User: The target is the bacterial UPF0235 protein DRH90_22000.

Target sequence: MLKIDADKIGLKFNIYVQPRSSRNQVVGLHGDALKVKIKAPPVEGAANKMCIAVLAKALNVPKSAVEIVSGHSARTKRLLIQTARVDDTDKEIKRIKMAIRSLGSAQK

Starting nanobody, numbered sequentially like the target: QVQLQESGGGLVQAGGSLRLSCAASGSSYIILLAGWYRQAPGKQREFVAISYEDETAYAGSVKGRFTISRDNAKNTVYLQMNSLEPEDTAVYYCNVILSRQSYWGQGTQVTVSA

Computed backbone of the complex, before any changes:
């Protein structure tokens, strides 16, 4: 089950990264993490940049709002989506939380 | 391939109403998350409304006036806009998450005259 921790600086959740894929995309869950495929090789800087770009696009946030807070060299990474600097922070948190949950949901 | 068809925009006088539609085609999956955003001339695109399952959220500037809804049988999301004000003038975009990917419509112009 996907776990999302929300507080006043933003939302935190885990991703599981599969590098060297043919496409950059969210593909569901791996345990309690969002599973993300990326084209980049398993080199920390390239993989991390591509994860940030994929999530920023999927969640409709600027790349600068997406931070890897742990797991920089691991397949399981913990992300922070920063919301502290946006107007109407409560609504933005709710919006982003809904988006993250939808990416982890079973397709219908 | 997934395509979004937006409709329902146009010119309306202040106090009037419009209903925007955004229909998804090209997929056997339904829309899981739907949102509406808008961009006025010279401004950044801003959040308007979002819907996921039984949950909705609205920007403070439109709460009580706008309602997001959906029809899963038609794979279509709607934005009912009531009590329109000149400040609501913008290009409105639908954004959906479908098949775990985010898609954007081309935008539809809404113009509210005084």
């Amino acid at each position: 089950m996907l776990k999302i921790d929300a507080d006043k600086i933003g939302l935190k959740f885990n991703i599981y990264v599969q590098p060297r894929s043919s496409r950059n995309q969210v593909v569901g869950l791996h345990g309690d993490a969002l599973k993300v495929k990326i084209k980049a090789p398993p080199v920390e800087g390239a993989a991390n940049k591509m994860c940030i770009a994929v999530l920023a696009k999927a969640l409709n946030v600027p790349k600068s709002a997406v931070e890897i807070v742990s797991g920089h060299s691991a397949r399981t990474k913990r992300l922070l989506i920063q919301t502290a600097r946006v107007d109407d922070t409560d609504k933005e948190i709710k919006r982003i939380k809904m988006a993250i949950r939808s990416l982890g949901s079973a397709q219908k | 391939q997934v395509q979004l068809q937006e409709s329902g925009g146009g010119l309306v006088q202040a106090g009037g109403s419009l209903r925007l539609s955004c229909a998804a085609s090209g997929s056997s999956y339904i829309i899981l998350l739907a949102g509406w955003y808008r961009q006025a001339p010279g401004k950044q695109r801003e959040f308007v409304a979002i819907s996921y399952e039984d949950e909705t959220a609205y920007a403070g500037s439109v709460k009580g006036r706008f309602t997001i809804s959906r029809d899963n049988a038609k794979n279509t999301v709607y934005l009912q806009m009531n009590s329109l004000e000149p400040e609501d003038t913008a290009v409105y975009y639908c954004n959906v998450i479908l098949s775990r990917q985010s898609y954007w419509g081309q935008g539809t112009q809404v113009t509210v005259s005084a």

All structures and binding outcomes here are computed predictions, not assay results.

What happens if the binder takes serine 28 to aspartate and tyrosine 58 to isoleucine?

Expert: This variant is predicted to bind worse, so the start remains the running best. In CDR1, Ser28 grazes the target's Lys108, while Asp28 has no steady contact. Position 58, in CDR2, only brushes the target's Lys91 either way. The binder's Ile30 trades its hold on Lys108 for a backbone hydrogen bond to Gln107, so the cost may be indirect.

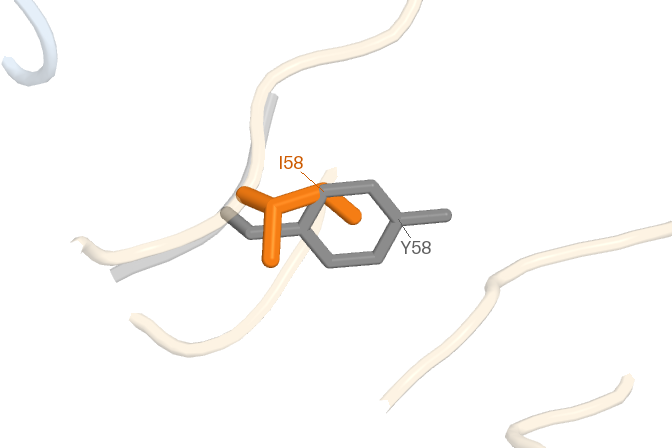
Tyrosine 58 to isoleucine, with no target residue close enough to draw; close-ups show old side chains gray, new ones orange and target residues blue. Here and below, any dashes link polar atoms that lie close in one sampled model; a bond that most other predictions lack is treated as absent in the text.

User: What about isoleucine 30 to arginine, arginine 100 to serine and serine 102 to asparagine?

Expert: Together they are computed to be unfavorable. In CDR3, Arg100 lies against the target's Val26, Val27, Gly28, Leu103 and Gln107, whereas Ser100 keeps only a hydrogen bond to the Leu103 backbone. Arg30 lets go of the target's Lys108 and bonds to Gln107. Asn102 gains a bond to the target's Ala58 backbone, but the lost packing plausibly outweighs it.

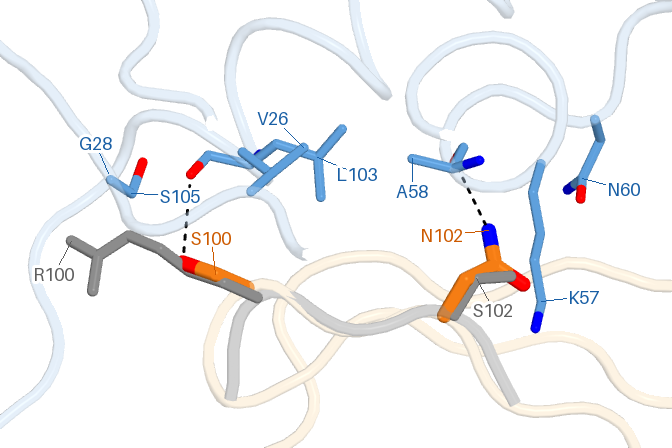
Arginine 100 to serine and serine 102 to asparagine, near the target's Val26, Ala58, Asn60 and Leu103.

User: And leucine 32 to glutamate with tyrosine 58 to serine?

Expert: The model makes this variant far less likely to bind. Leu32 in CDR1 rests on the target's Lys108; Glu32 instead meets Gln107 and hydrogen-bonds to Ser105. Meanwhile, the binder's Tyr52 loses its bond to Ser105, and Ile30 loses Lys108. Ser58 remains peripheral, and these shifts do not clearly explain so large a drop.

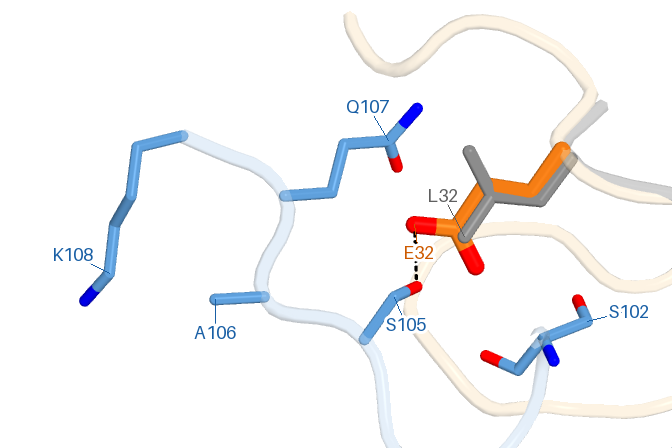
Leucine 32 to glutamate, beside the target's Ser105, Gln107 and Lys108.

User: How do leucine 33 to glycine and tyrosine 52 to histidine fare?

Expert: They are predicted to be strongly deleterious. Leu33 covers Met98, Ala99 and Ser102 on a target helix, and glycine, lacking a side chain, gives up nearly all of that. His52 keeps the tyrosine's packing but hydrogen-bonds to the target's Ser102 instead of Ser105. Lost hydrophobic cover is a likely cause.

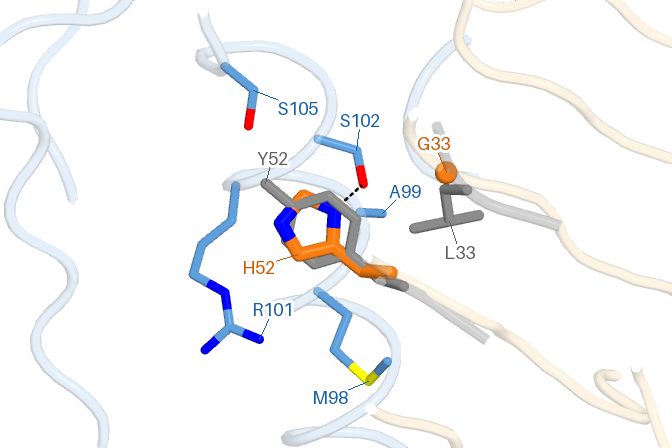
Leucine 33 to glycine and tyrosine 52 to histidine, by the target's Met98, Ala99, Arg101 and Ser102.

User: What of serine 28 to threonine and tyrosine 52 to glutamate?

Expert: Predicted binding is much worse, and the model cannot place the binder reliably. Ser28 is marginal in the running best, but the Tyr52 ring lies across the target's Met98, Arg101 and Ser102. A carboxylate probably replaces that broad surface poorly, even near an arginine.

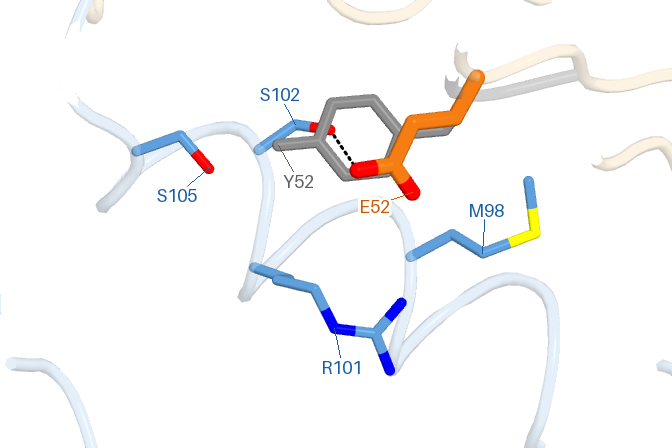
Tyrosine 52 to glutamate, with the target's Met98, Arg101, Ser102 and Ser105.

User: Suppose the mutations are leucine 32 to phenylalanine and serine 99 to threonine?

Expert: That pair is computed to be highly unfavorable, with no trustworthy binding mode. The original residues meet the target's tail, Leu32 against Lys108 and Ser99 hydrogen-bonded to Gln107. Both replacements are bulkier, so crowding is possible.

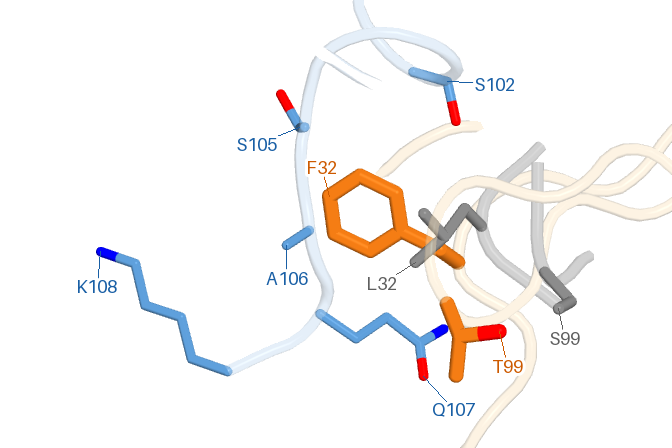
Leucine 32 to phenylalanine and serine 99 to threonine, near the target's Ser105, Gln107 and Lys108.

User: And isoleucine 97 to threonine with serine 99 to phenylalanine?

Expert: This variant is far less likely to bind, by the model, and its placement is uncertain. Ile97 in CDR3 sits on the target's nonpolar Ala99 and Leu103, which threonine would cover less well. Phenylalanine also lacks the hydroxyl that Ser99 offers the target's Gln107.

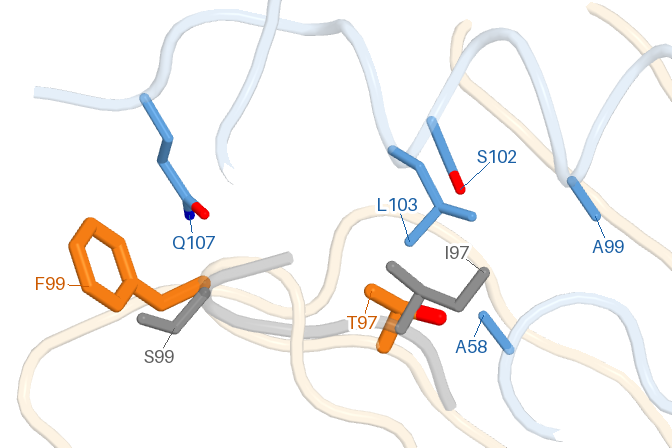
Isoleucine 97 to threonine and serine 99 to phenylalanine, by the target's Ala99, Leu103 and Gln107.

User: What comes of leucine 33 to isoleucine, isoleucine 97 to lysine and serine 102 to aspartate?

Expert: The combination is predicted to be severely deleterious, and no dependable pose emerges. Lys97 would bring charge to the target's Ala99 and Leu103, while Ile33 changes the shape facing its Met98. Asp102 adds charge where serine skims the target's Lys57 and Ala58. Any of these could contribute.

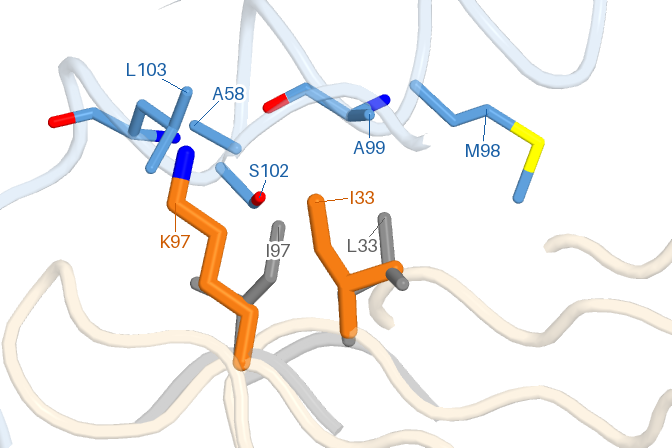
Isoleucine 97 to lysine and leucine 33 to isoleucine, laid onto the earlier pose by the target's Met98, Ala99 and Leu103.

User: How about leucine 33 to phenylalanine and arginine 100 to leucine?

Expert: The variant is predicted to bind far worse, with no convincing arrangement on the target. Leucine's side chain cannot reproduce the hydrogen bonding of Arg100 to the target's Leu103 and Ser105 backbone. Phenylalanine may also be too large for Leu33's place on the helix.

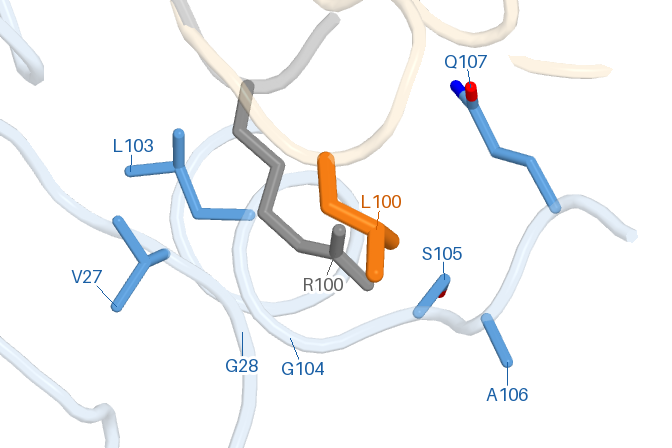
Arginine 100 to leucine, near the target's Val27, Gly28, Leu103 and Ser105.

User: What do alanine 57 to valine and serine 102 to asparagine do?

Expert: They are predicted to be beneficial, and this becomes the running best. In CDR2, Val57 extends alanine's contact with the target's Lys94 to Lys91, presumably using the lysines' nonpolar stems. Where serine hardly reaches the target, Asn102 hydrogen-bonds to Asn60 and the Ala58 backbone. The binder's Asn95 also gains a bond to Asn60, although Thr56 loses its bond to Lys94. Either mutation could account for the gain.

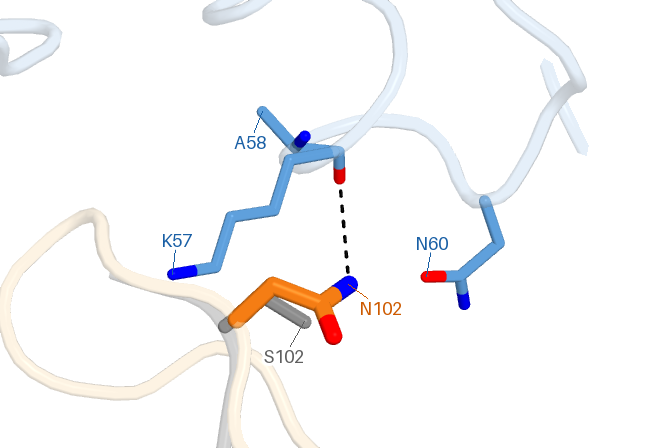
Serine 102 to asparagine, with the target's Lys57, Ala58 and Asn60.

User: From there, what about isoleucine 50 to alanine and arginine 100 to histidine?

Expert: This is computed to be favorable and is carried forward as the running best. His100 retains arginine's packing on the target's Val26 to Gly28 strand and its bond to the Leu103 backbone, though not to Ser105. Ala50 gives up most of isoleucine's contact with the target's Arg95 and Met98. However, the binder's Val57 now reaches Arg95 and Thr56 regains Lys94, so the smaller residue may let CDR2 settle closer.

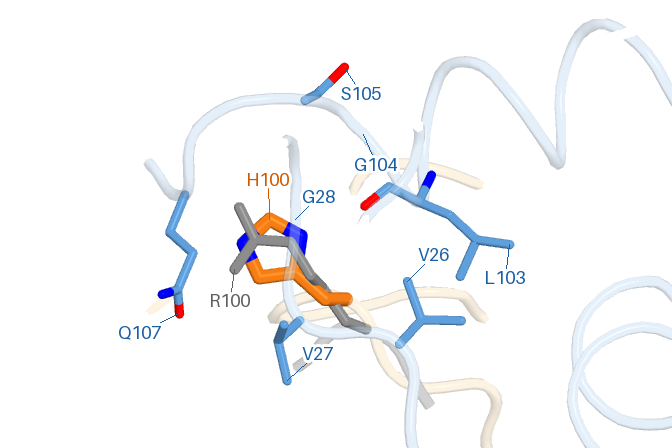
Arginine 100 to histidine, against the target's Val26, Val27, Gly28 and Leu103.

User: And serine 28 to arginine with tyrosine 29 to phenylalanine?

Expert: The pair is predicted to be neutral and is not kept. Arg28, like serine, only grazes the target's Lys108. Phe29 lies against Gln107 and Lys108 as tyrosine does, suggesting that the hydroxyl adds little.

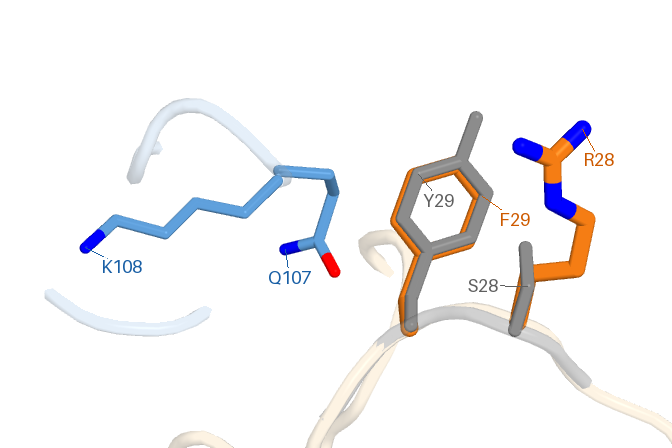
Serine 28 to arginine and tyrosine 29 to phenylalanine, beside the target's Gln107 and Lys108.

User: What about isoleucine 30 to leucine, leucine 33 to methionine and isoleucine 97 to leucine?

Expert: Predicted binding is worse. Leu30 keeps the backbone bond to the target's Lys108 but loses the packing, and Leu97 no longer covers its Ala99, although Met33 adds contact with its Ser102. The binder's His100 and Gln101 also lose their bonds to the target's Leu103 and Val26 backbone. Shape appears to matter as well as hydrophobicity.

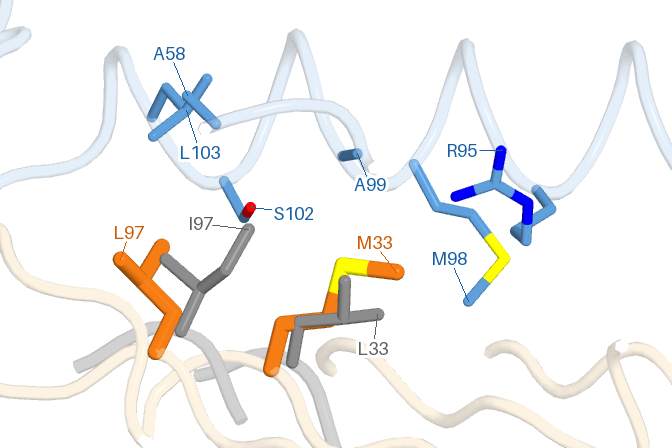
Leucine 33 to methionine and isoleucine 97 to leucine, by the target's Met98, Ala99, Ser102 and Leu103.

User: How do valine 57 to aspartate and serine 99 to alanine fare?

Expert: By the model, binding becomes far less likely, and no reliable pose is found. Val57 nestles among the target's Lys91, Lys94, Arg95 and Met98. Despite their positive charges, this patch may prefer a nonpolar partner to aspartate. Ala99 also removes the hydroxyl that bonds to the target's Gln107, so the causes cannot be separated.

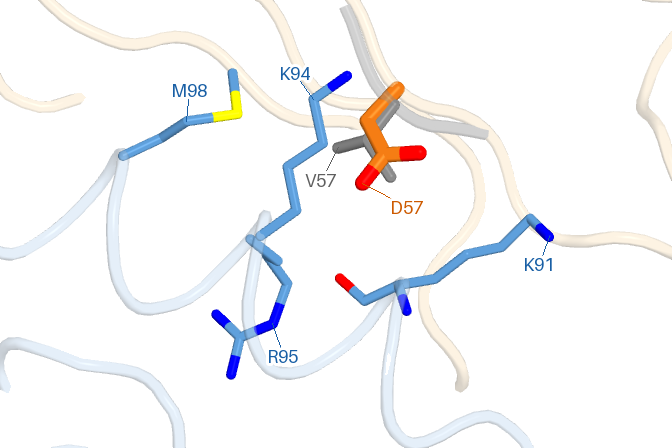
Valine 57 to aspartate, laid onto the earlier pose among the target's Lys91, Lys94, Arg95 and Met98.

User: What of leucine 32 to serine, alanine 34 to glycine and leucine 98 to isoleucine?

Expert: This variant is predicted to bind better, and all three mutations enter the running best. Ser32 trades leucine's contact with the target's Lys108 for hydrogen bonds to its Ser102 and Ser105. The binder's Ile30 shifts from Lys108 to Gln107, Tyr29 gains Ala106, and Tyr52 loses its Ser105 bond. A small hydroxyl may fit where glutamate and phenylalanine do not. Positions 34 and 98 have no steady target contact before or after, but could help indirectly.

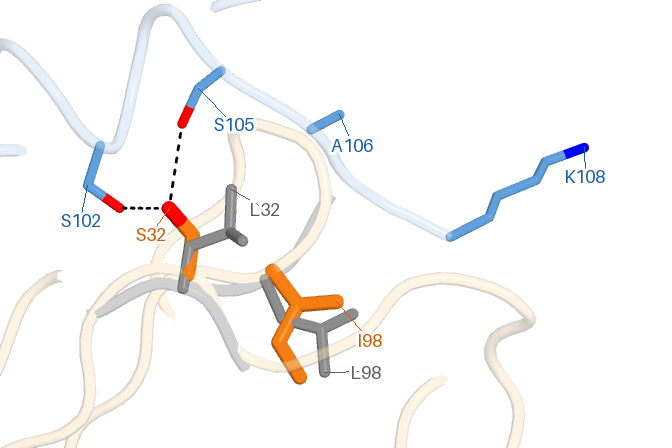
Leucine 32 to serine and leucine 98 to isoleucine, with the target's Ser102, Ser105 and Lys108.

User: And leucine 33 to tyrosine, tyrosine 52 to glutamate and glutamate 55 to leucine?

Expert: These are computed to be very unfavorable, and the binder docks differently. Tyr33 hydrogen-bonds to the target's Ser102 but lacks leucine's packing on the helix. Of the tyrosine's partners, Glu52 keeps only Met98. Leu55 loses glutamate's salt bridge to the target's Arg101 and lies by Lys91 and Lys94. Together these losses probably unseat the original pose.

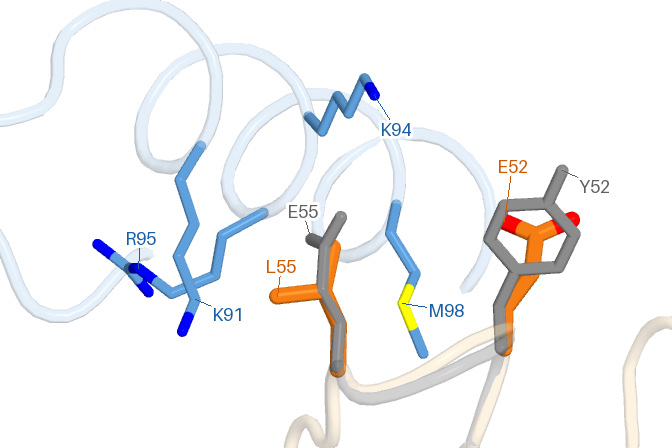
Glutamate 55 to leucine and tyrosine 52 to glutamate, with the old binder laid onto the new pose by the target's Lys91, Lys94, Arg95 and Met98.

User: What happens with isoleucine 30 to serine, alanine 50 to isoleucine and histidine 100 to alanine?

Expert: They are predicted to be strongly deleterious. Ser30 loses isoleucine's hold on the target's Gln107. Ala100 scarcely reaches the strand that histidine covers, and the bonds to the target's Leu103 and Ser105 backbone disappear. Ile50 regains packing on Arg95 and Met98, apparently without compensating.

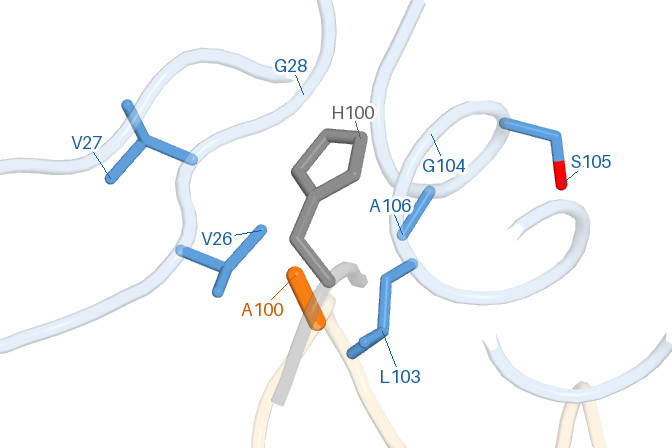
Histidine 100 to alanine, near the target's Val26, Gly28, Leu103 and Ser105.

User: How about serine 28 to tyrosine and tyrosine 52 to tryptophan?

Expert: The model rates this variant less likely to bind. Tyr28 stays marginal, and Trp52 meets the same target residues as tyrosine: Met98, Arg101 and Ser102. The binder's Ile30 slips from Gln107 to Lys108, and Tyr29 loses Ala106. The added bulk may disturb CDR1, but the contacts leave the cause unclear.

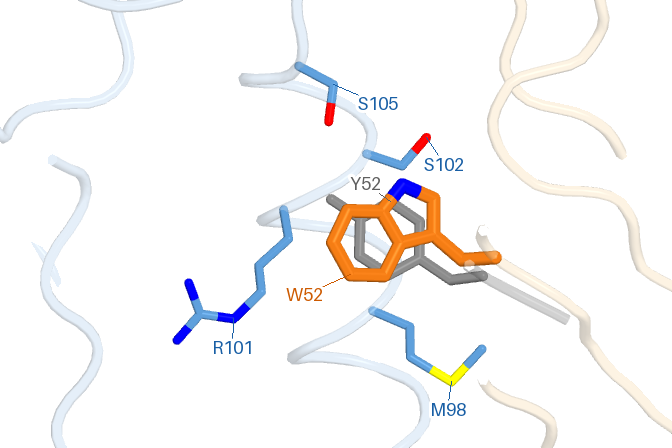
Tyrosine 52 to tryptophan, by the target's Met98, Arg101, Ser102 and Ser105.

User: Which design is best overall?

Expert: It is the one carrying Ser32, Gly34, Ala50, Val57, Ile98, His100 and Asn102. It is predicted to bind far better than the start, with a confidently modelled interface.

Its sequence is: QVQLQESGGGLVQAGGSLRLSCAASGSSYIISLGGWYRQAPGKQREFVAASYEDETVYAGSVKGRFTISRDNAKNTVYLQMNSLEPEDTAVYYCNVIISHQNYWGQGTQVTVSA

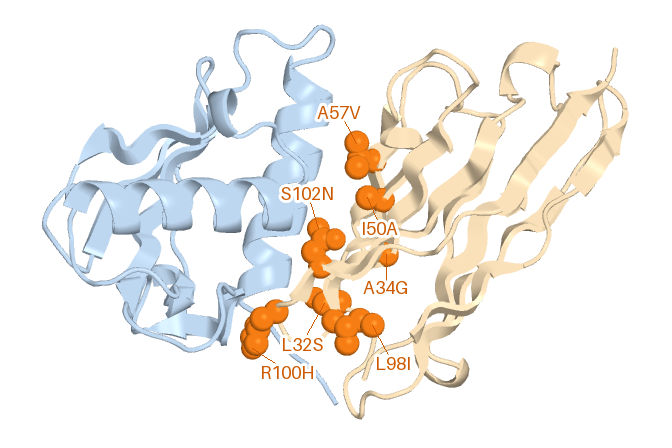
The final complex, with the target pale blue, the binder pale orange and side chains that differ from the start as orange spheres.

User: What does this target want from a binder?

Expert: The predictions favor close nonpolar cover of the target's helix from Lys91 to Leu103, supplied by the binder's Leu33, Tyr52, Val57 and Ile97, with small Ala50 alongside and Glu55 pairing with the target's Arg101. At binder position 100, they favor a sizeable hydrogen-bond donor, such as histidine, that lies on the target's Val26 to Gly28 strand and reaches the Leu103 backbone.

Around this core, they favor a small hydroxyl at binder position 32 for the target's Ser102 and Ser105, and an aromatic at 29 with Ile30 along the target's tail. The binder's Asn102 and Tyr37 provide polar partners for the target's Asn60.

Since every variant combines mutations, individual preferences remain inferences. The predictions argue against charge at binder positions 52, 57 and 97, reshaping Leu33, replacing Ser99, and serine, alanine or leucine at 100.